The starting design is a 126-residue nanobody (VHH) directed against a phage protein, of which the sequence here may be a single domain. All structures and effects on binding are computer predictions, not measurements.

Target: MKHKLLKIANDLNTLIIYSKENVECSFETGVCEDEVILFFHHYSDEYNTEVKNILFAEYHTSEALHDKFELAKKVIKGECLIDE

Starting nanobody: QVQLVESGGGLVQAGGSLRLSCAVSGRTFYIVYMGWFRQAPGKEREFVATILTRPGNTLYADSVKGRFTISRDTAKNMVFLQMNSLKIEDTALYYCAVSNADSYSDFIRVSDVDYWGQGTQVTVSS

Structure prediction before any mutation:
Amino acid sequence: MKHKLLKIANDLNTLIIYSKENVECSFETGVCEDEVILFFHHYSDEYNTEVKNILFAEYHTSEALHDKFELAKKVIKGECLIDE
Amino acid sequence: QVQLVESGGGLVQAGGSLRLSCAVSGRTFYIVYMGWFRQAPGKEREFVATILTRPGNTLYADSVKGRFTISRDTAKNMVFLQMNSLKIEDTALYYCAVSNADSYSDFIRVSDVDYWGQGTQVTVSS
């Protein structure tokens, strides 16, 4: 599971760093008691909280992680918001 | 498992203040939203305030904006609700609530909540 999370983090950070879109986002890796969590943050005035998150955790299924990863890619490309 | 214990409720005169506390224990690392809901007699449970654990942004129900403030003590895994300028219509059972936010909602609906506290009563008198 940790290896899959590492690949997601590397792929998303690559997309963020090399994006030609004007998209405001950040990425956070958290570790607590040998458990890994990834947070993708997207900042937009269209959100009531001005930020929304996509969480990737060790307890998520591979299907859930894939769906979350595909959503994050679309957001980084400026194609949608989190919630679409 | 996550456990929530509210405290700080009581009887207060209109215009007064109370501070509610919620101790959060268990597997808290995955908790993304913490918040407060309330239920007045004969009404459905409603959203009051929420705070994201990361990065800490807040959202308030329109009825409490400018009067209530949600905050956290991250070291102690506590969440607070400072209630100022209390009104008779604020009388309700107040619930602490948390979620890992696997839904992409704003954590403002009862269906968004993963864990509830038992509630603490706030009664505002004239």
């Amino acid at each position: 599971m940790k290896h899959k999370l590492l690949k997601i983090a590397n792929d998303l950070n690559t997309l963020i760093i090399y994006s030609k879109e004007n998209v405001e986002c950040s990425f956070e890796t958290g570790v607590c008691e040998d458990e890994v969590i990834l947070f993708f943050h997207h900042y937009s005035d269209e959100y009531n909280t001005e930020v929304k998150n996509i969480l990737f955790a060790e307890y998520h299924t591979s299907e859930a992680l894939h769906d979350k990863f595909e959503l994050a890619k679309k957001v980084i490309k400026g194609e949608c918001l989190i919630d679409e | 498992q996550v456990q929530l214990v509210e405290s700080g409720g009581g009887l207060v005169q209109a215009g007064g203040s109370l501070r509610l506390s919620c101790a959060v224990s268990g597997r808290t690392f995955y908790i993304v939203y913490m918040g407060w809901f309330r239920q007045a007699p004969g009404k459905e449970r409603e959203f009051v305030a929420t705070i994201l654990t990361r990065p800490g942004n807040t959202l308030y129900a329109d009825s409490v904006k400018g009067r209530f403030t949600i905050s956290r003590d991250t070291a102690k895994n506590m969440v607070f609700l400072q209630m100022n300028s209390l009104k008779i219509e604020d009388t309700a059972l107040y619930y602490c609530a948390v979620s890992n936010a696997d839904s992409y909602s704003d954590f403002i609906r009862v269906s968004d909540v993963d864990y509830w506290g038992q509630g603490t009563q706030v009664t505002v008198s004239s």

Residues are numbered sequentially along each chain, not by an antibody scheme. The nanobody sits on the target's strands and neighbouring loops. In CDR1, R27 forms a salt bridge with target E35, F29 lies across target G30, V31, C32 and I37, and Y30 hydrogen-bonds to E35. In CDR2, R54 pairs with target E28, while L52, P55, N57 and L59 cover the target stretch from N48 to V51. In CDR3, D102 and D106 pair with target K68 and K52 respectively, and Y104 rests among target I54, L71, I82 and D83.

Each variant is compared with the reference, the best design up to that point. Changes always refer to the nanobody.

## Arginine at 103

What does S103R do in CDR3?

Result: Predicted binding is essentially unchanged. The serine has no stable partner, and the arginine only grazes target E84, forming no salt bridge despite their opposite charges. Nanobody Y104 also picks up contact with E84, but the starting design remains the reference.

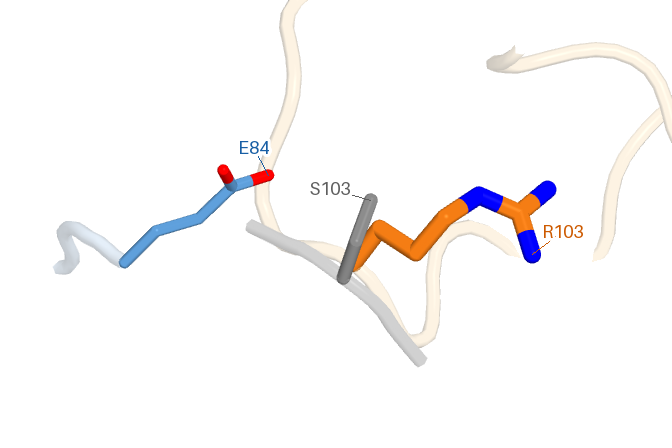
S103R near target E84, with the old side chain in gray, the new one in orange and target residues in blue. These views use one predicted model apiece and draw its polar contacts as dashes; the discussion ignores those that don't recur across predictions.

## Threonine at 105

Does the extra methyl group of S105T matter?

Result: The predicted effect is neutral. Serine and threonine at this CDR3 position both just brush target K52, so the methyl appears to find nothing to fill. The change is not kept.

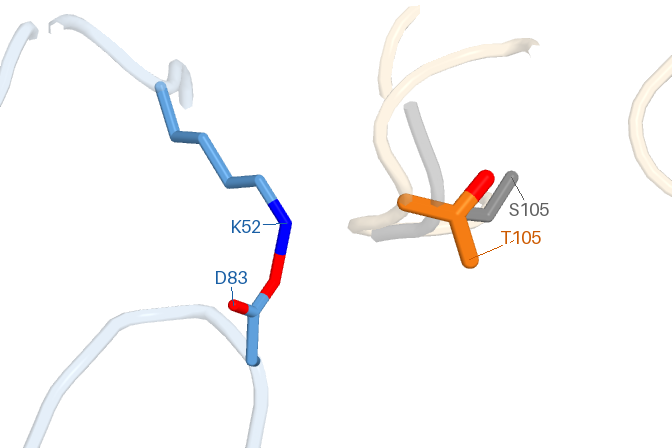
S105T with target K52 and D83.

## Threonine at 29

What happens when F29T removes an aromatic ring from CDR1?

Result: The variant is predicted to bind about as well as the reference. Threonine gives up target G30 and V31 but holds on to C32 and I37, suggesting that a small, uncharged side chain can cover enough of this patch. F29 stays.

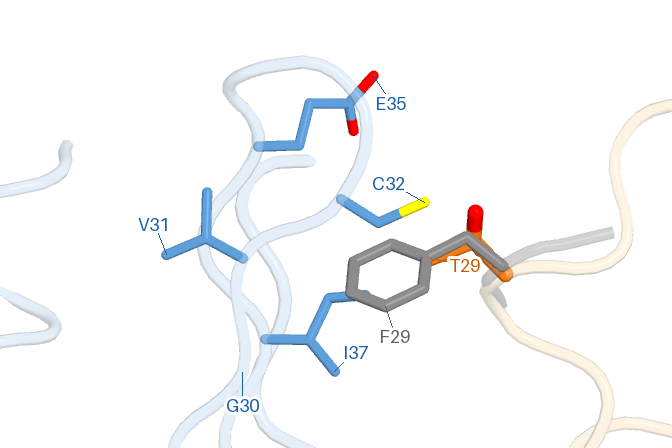
F29T with target G30, V31, C32, E35 and I37.

## Serine at 100

How does the shorter side chain of N100S fare in CDR3?

Result: No real difference in binding is predicted. Asparagine lightly touches target L55 and Y59, and serine only L55. A backbone hydrogen bond appears between nanobody S105 and target E84, but the reference stands.

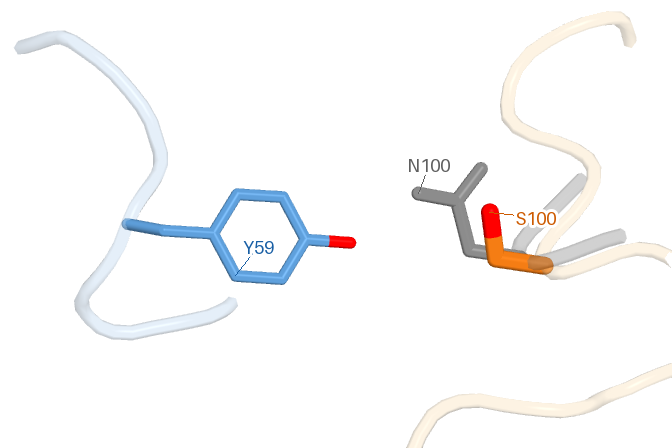
N100S beside target Y59.

## Positions 30 and 101

What comes of Y30N + A101G, in CDR1 and CDR3?

Result: The pair is predicted to improve binding and becomes the reference. Y30 hydrogen-bonds to target E35 and lies against I37, A57 and Y59, whereas the smaller asparagine settles on Y59 and hydrogen-bonds to it. Neither alanine nor glycine at 101 holds a steady contact. The new bond or a freer CDR3 backbone could be responsible, but the changes are not tested separately.

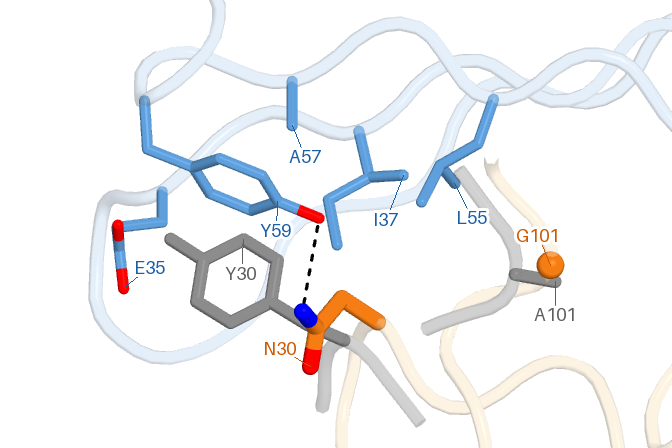
Y30N + A101G with target E35, I37, L55, A57 and Y59.

## Aspartate at 57

How does N57D, which turns a CDR2 amide into an acid, affect binding?

Result: It is expected to hurt, and N57 is retained. Contact with target V51 survives, but the hydrogen bond to the backbone of target T49 disappears and a negative charge lands near target E50. Repulsion is a likely cause, perhaps compounded by the loss of a hydrogen-bond donor.

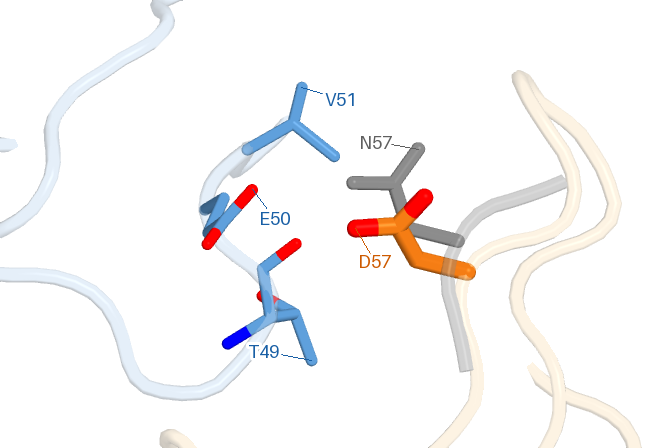
N57D with target T49, E50 and V51.

## Glutamates at 52 and 104

What follows from L52E + Y104E, in CDR2 and CDR3?

Result: The predicted loss is large, and the pair is discarded. In the reference, L52 leans on target T49, while Y104 nestles among target I54, L71, I82 and D83 and hydrogen-bonds to K68 and, through its backbone, K52. The variant cannot be placed reliably on the target, so its contacts are unknown. Putting charge into these packed sites is plausibly costly, though neither change can be singled out.

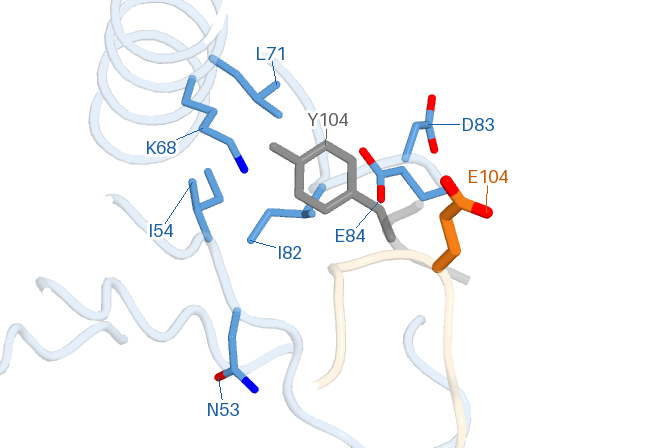
The Y104E change, with target residues including I54, K68, L71, I82 and D83.

## Returning to 103

What does S103R do now that the reference carries Y30N + A101G?

Result: This time the nanobody is predicted to bind more tightly, and R103 is carried forward. Both side chains only skim target E84, so the contacts do not explain the gain. The same change was neutral earlier, which suggests that its effect may depend on the surrounding sequence.

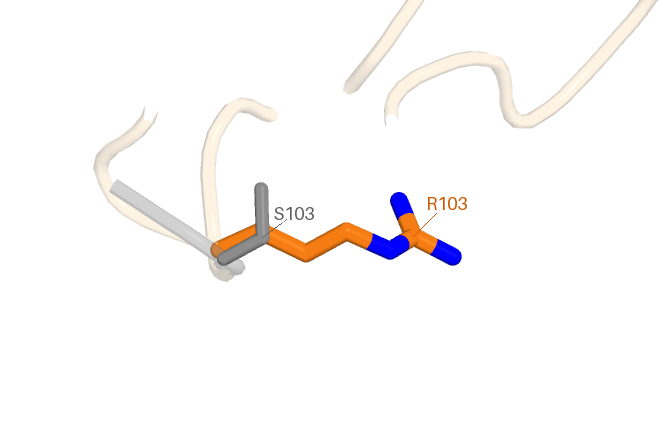
S103R, with no target residue close enough to be drawn.

## Histidine at 103

What if R103H puts a shorter, mostly uncharged side chain there?

Result: Predicted binding holds level. Histidine has the same faint contact with target E84, and nanobody R27 gains contact with target Y59. A full positive charge at 103 therefore seems unnecessary, though R103 remains in the reference.

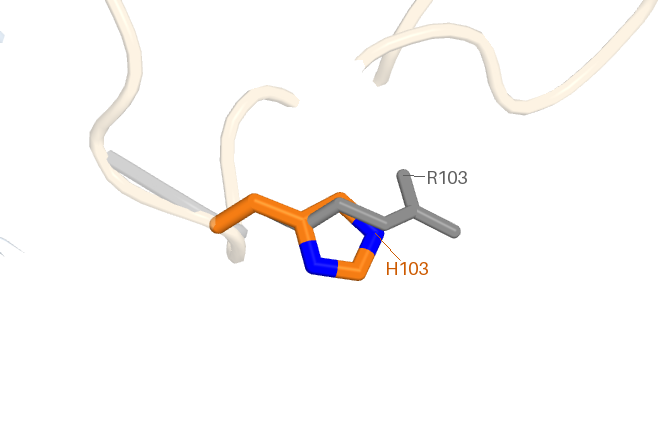
R103H, with no target residue near enough to appear.

## Valine at 55

What is the effect of replacing the CDR2 proline through P55V?

Result: The predicted effect is positive, and V55 joins the reference. Proline sits against target V51, whereas valine lies against target H41. Nanobody V32 also comes into contact with target F39. Releasing the proline's backbone constraint may let the loops fit more closely against this strand.

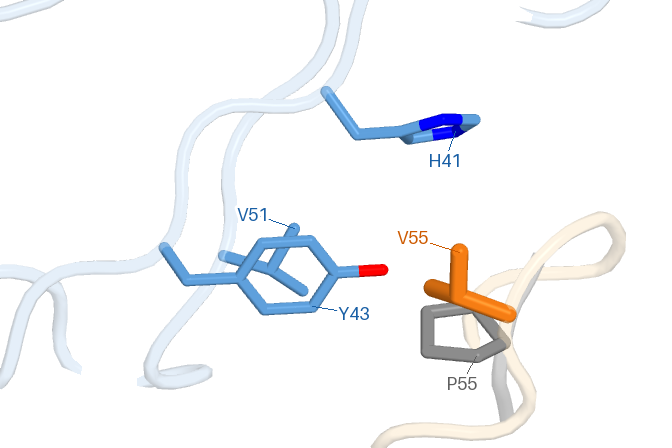
P55V with target H41, Y43 and V51.

## Glycine at 105

How does the design respond when S105G removes a CDR3 side chain?

Result: The change is expected to help and is adopted. Position 105 stays in marginal contact with target K52 and E84, so the contacts offer no explanation. Since threonine was neutral here, the benefit may come from glycine's backbone freedom next to nanobody Y104.

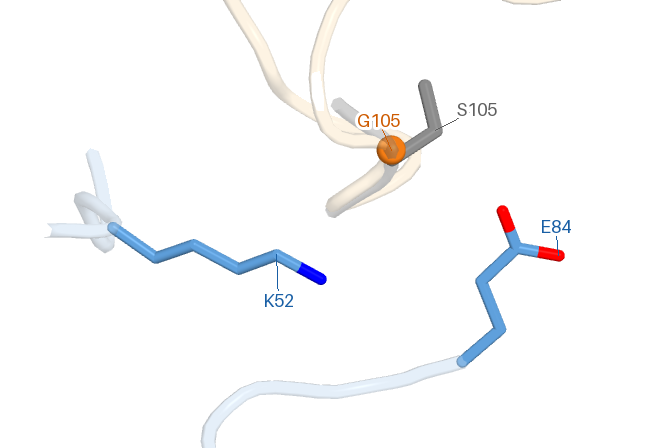
S105G with target K52 and E84.

## Glutamate at 29

What does F29E do to the CDR1 contact?

Result: It is predicted to impair binding severely, so F29 is kept. Of the target patch formed by G30, V31, C32 and I37, glutamate retains only I37, and its charge sits close to target E35. Threonine was tolerated earlier, so an acid beside an acid is a likelier culprit than loss of the ring alone.

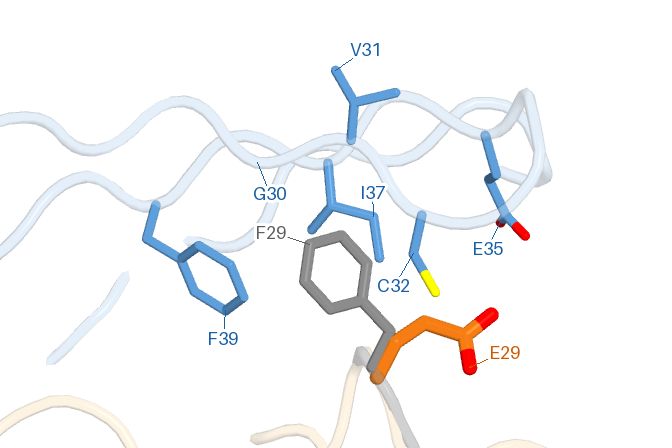
F29E with target G30, V31, C32, E35, I37 and F39.

## Leucine at 100

How does a hydrophobic side chain fare in N100L?

Result: This variant is predicted to bind more weakly and is set aside. Leucine only brushes target L55, losing the light touch on Y59. Elsewhere, nanobody N30 no longer packs against target Y59, nor nanobody V32 against target F39. Serine also lost the touch on Y59 without penalty, so leucine's bulk may be unsettling neighbouring CDR1.

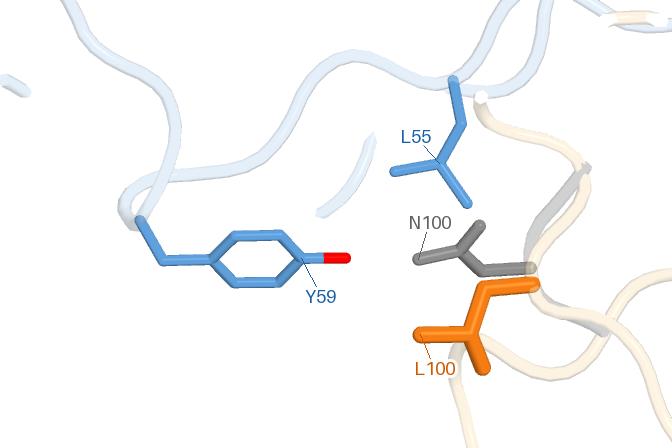
N100L with target L55 and Y59.

## Glutamine at 57

What happens when N57Q lengthens the CDR2 amide?

Result: Binding is predicted to stay much the same, and N57 remains. Glutamine keeps contact with target V51 and trades the hydrogen bond to the T49 backbone for one to target E50. Together with N57D, this suggests that the site suits a neutral hydrogen-bond donor of either length.

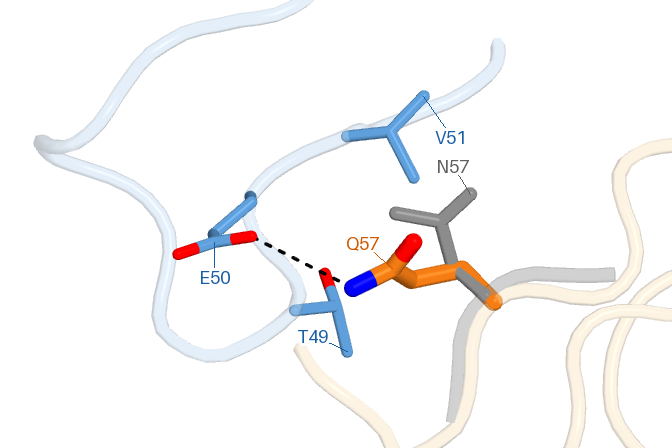
N57Q with target T49, E50 and V51.

## Serine at 106

What does D106S do by removing a charge from CDR3?

Result: It makes little predicted difference and is not adopted. Aspartate forms a salt bridge with target K52 and a hydrogen bond with target N48, while serine merely grazes these residues and T49. Such polar contacts may gain little over the interactions with water that they replace.

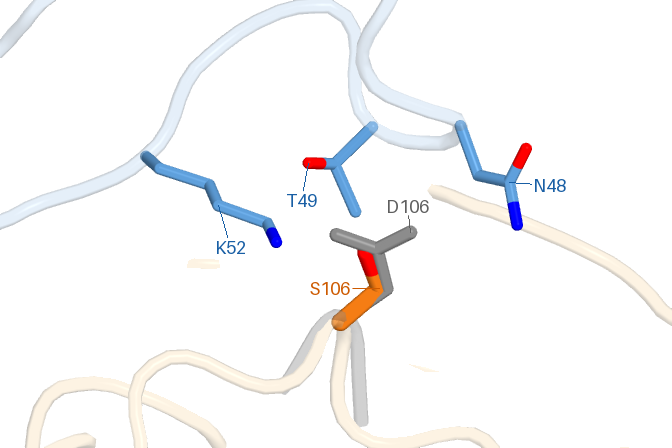
D106S with target N48, T49 and K52.

## Isoleucine at 27

What follows when R27I swaps a CDR1 charge for a hydrophobic group?

Result: The predicted effect is strongly negative, and R27 stays. Arginine pairs with target E35 and lies against Y59, whereas isoleucine finds no lasting partner. Nanobody F29 also loses target G30 and V31, and nanobody V32 loses target F39. New contacts from nanobody L52 and V55 to target V51 do not compensate. R27 probably anchors CDR1 as a whole.

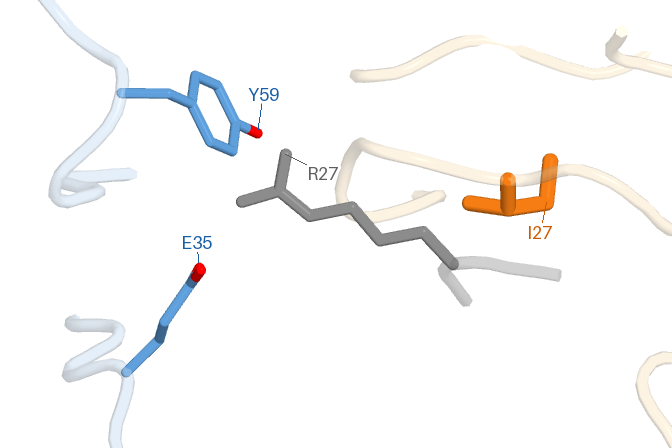
R27I with target E35 and Y59.

## Positions 52 and 101

How do the larger side chains of L52Y + G101Q fare, in CDR2 and CDR3?

Result: The pair is predicted to bind far more weakly and is dropped. Tyrosine leaves leucine's partner, target T49, to hydrogen-bond with H41 and lie against V51 and N53. Glutamine loses glycine's slight contact with target N53. Nanobody V55 shifts from target H41 to Y43, and nanobody N30 stops packing against target Y59. Either change could be crowding the interface, despite the tyrosine's added contacts.

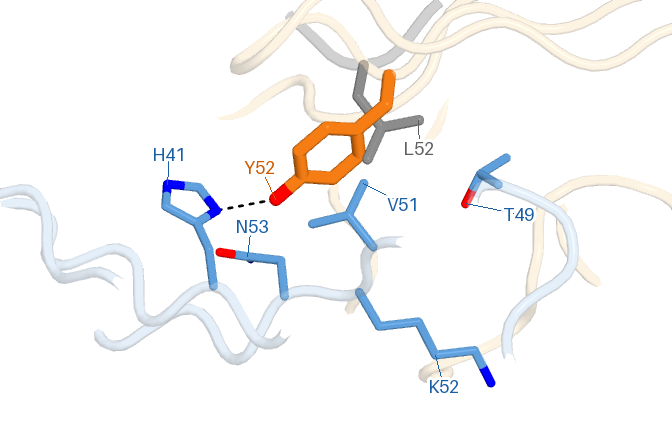
The L52Y change, with target H41, T49, V51, K52 and N53.

## Positions 52 and 104

What is the outcome of L52I + Y104H?

Result: A loss is predicted, so the reference is unchanged. Isoleucine keeps leucine's contact with target T49. Histidine preserves the backbone hydrogen bond to target K52 and the contacts with I82 and D83, but loses I54, L71 and E84. Nanobody F29 gains target F39. The smaller, more polar ring at 104 is the likelier cause, although neither change is tested alone.

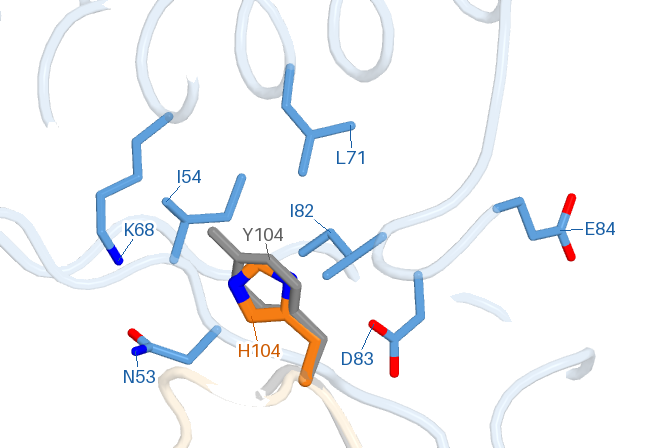
The Y104H change, with target residues including I54, L71, I82, D83 and E84.

## Arginine at 59

What does L59R do in CDR2?

Result: It is predicted to impair binding, and L59 is kept. Both side chains lie against target N48 and T49, so the contacts do not account for the loss. Arginine may pay for bringing in a charge that finds no partner.

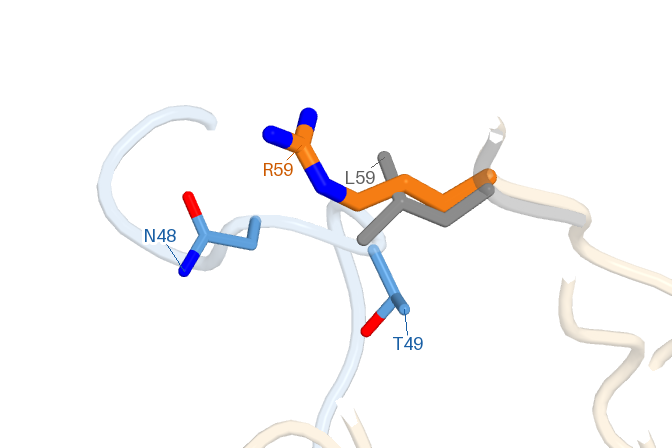
L59R with target N48 and T49.

## The final design

The best design overall carries Y30N + P55V + A101G + S103R + S105G. It is predicted to bind much more tightly than the start, with a confidently modelled interface.

Final nanobody: QVQLVESGGGLVQAGGSLRLSCAVSGRTFNIVYMGWFRQAPGKEREFVATILTRVGNTLYADSVKGRFTISRDTAKNMVFLQMNSLKIEDTALYYCAVSNGDRYGDFIRVSDVDYWGQGTQVTVSS

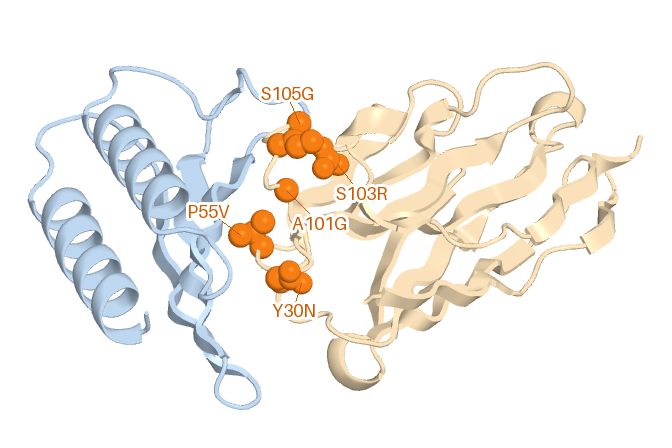
The final complex, with the target in pale blue, the nanobody in pale orange and side chains that differ from the start as orange spheres.

## What this target wants

In CDR1, the predictions favor arginine at 27 to pair with target E35, and an uncharged side chain at 29 over target C32 and I37. They also favor asparagine at 30 against target Y59, though only as tested together with glycine at 101.

In CDR2, they favor valine at 55 against target H41, a neutral amide at 57, and leucines at 52 and 59 over target T49. In CDR3, they point to a large aromatic residue at 104 reaching target I54 and L71, glycine at 105 and a small polar residue at 100. Arginine or histidine serves at 103.

The salt bridges from nanobody R54 to target E28 and from D102 to target K68 persist but are untested, while the one from D106 appears dispensable. Nanobody D112 ends up near target E84, a like-charge pairing that is also untested.

The predictions argue against acids at 29 and 57, near target E35 and E50, and against removing R27, placing leucine at 100 or placing arginine at 59. They also disfavor acids at both 52 and 104, and extra bulk at both 52 and 101.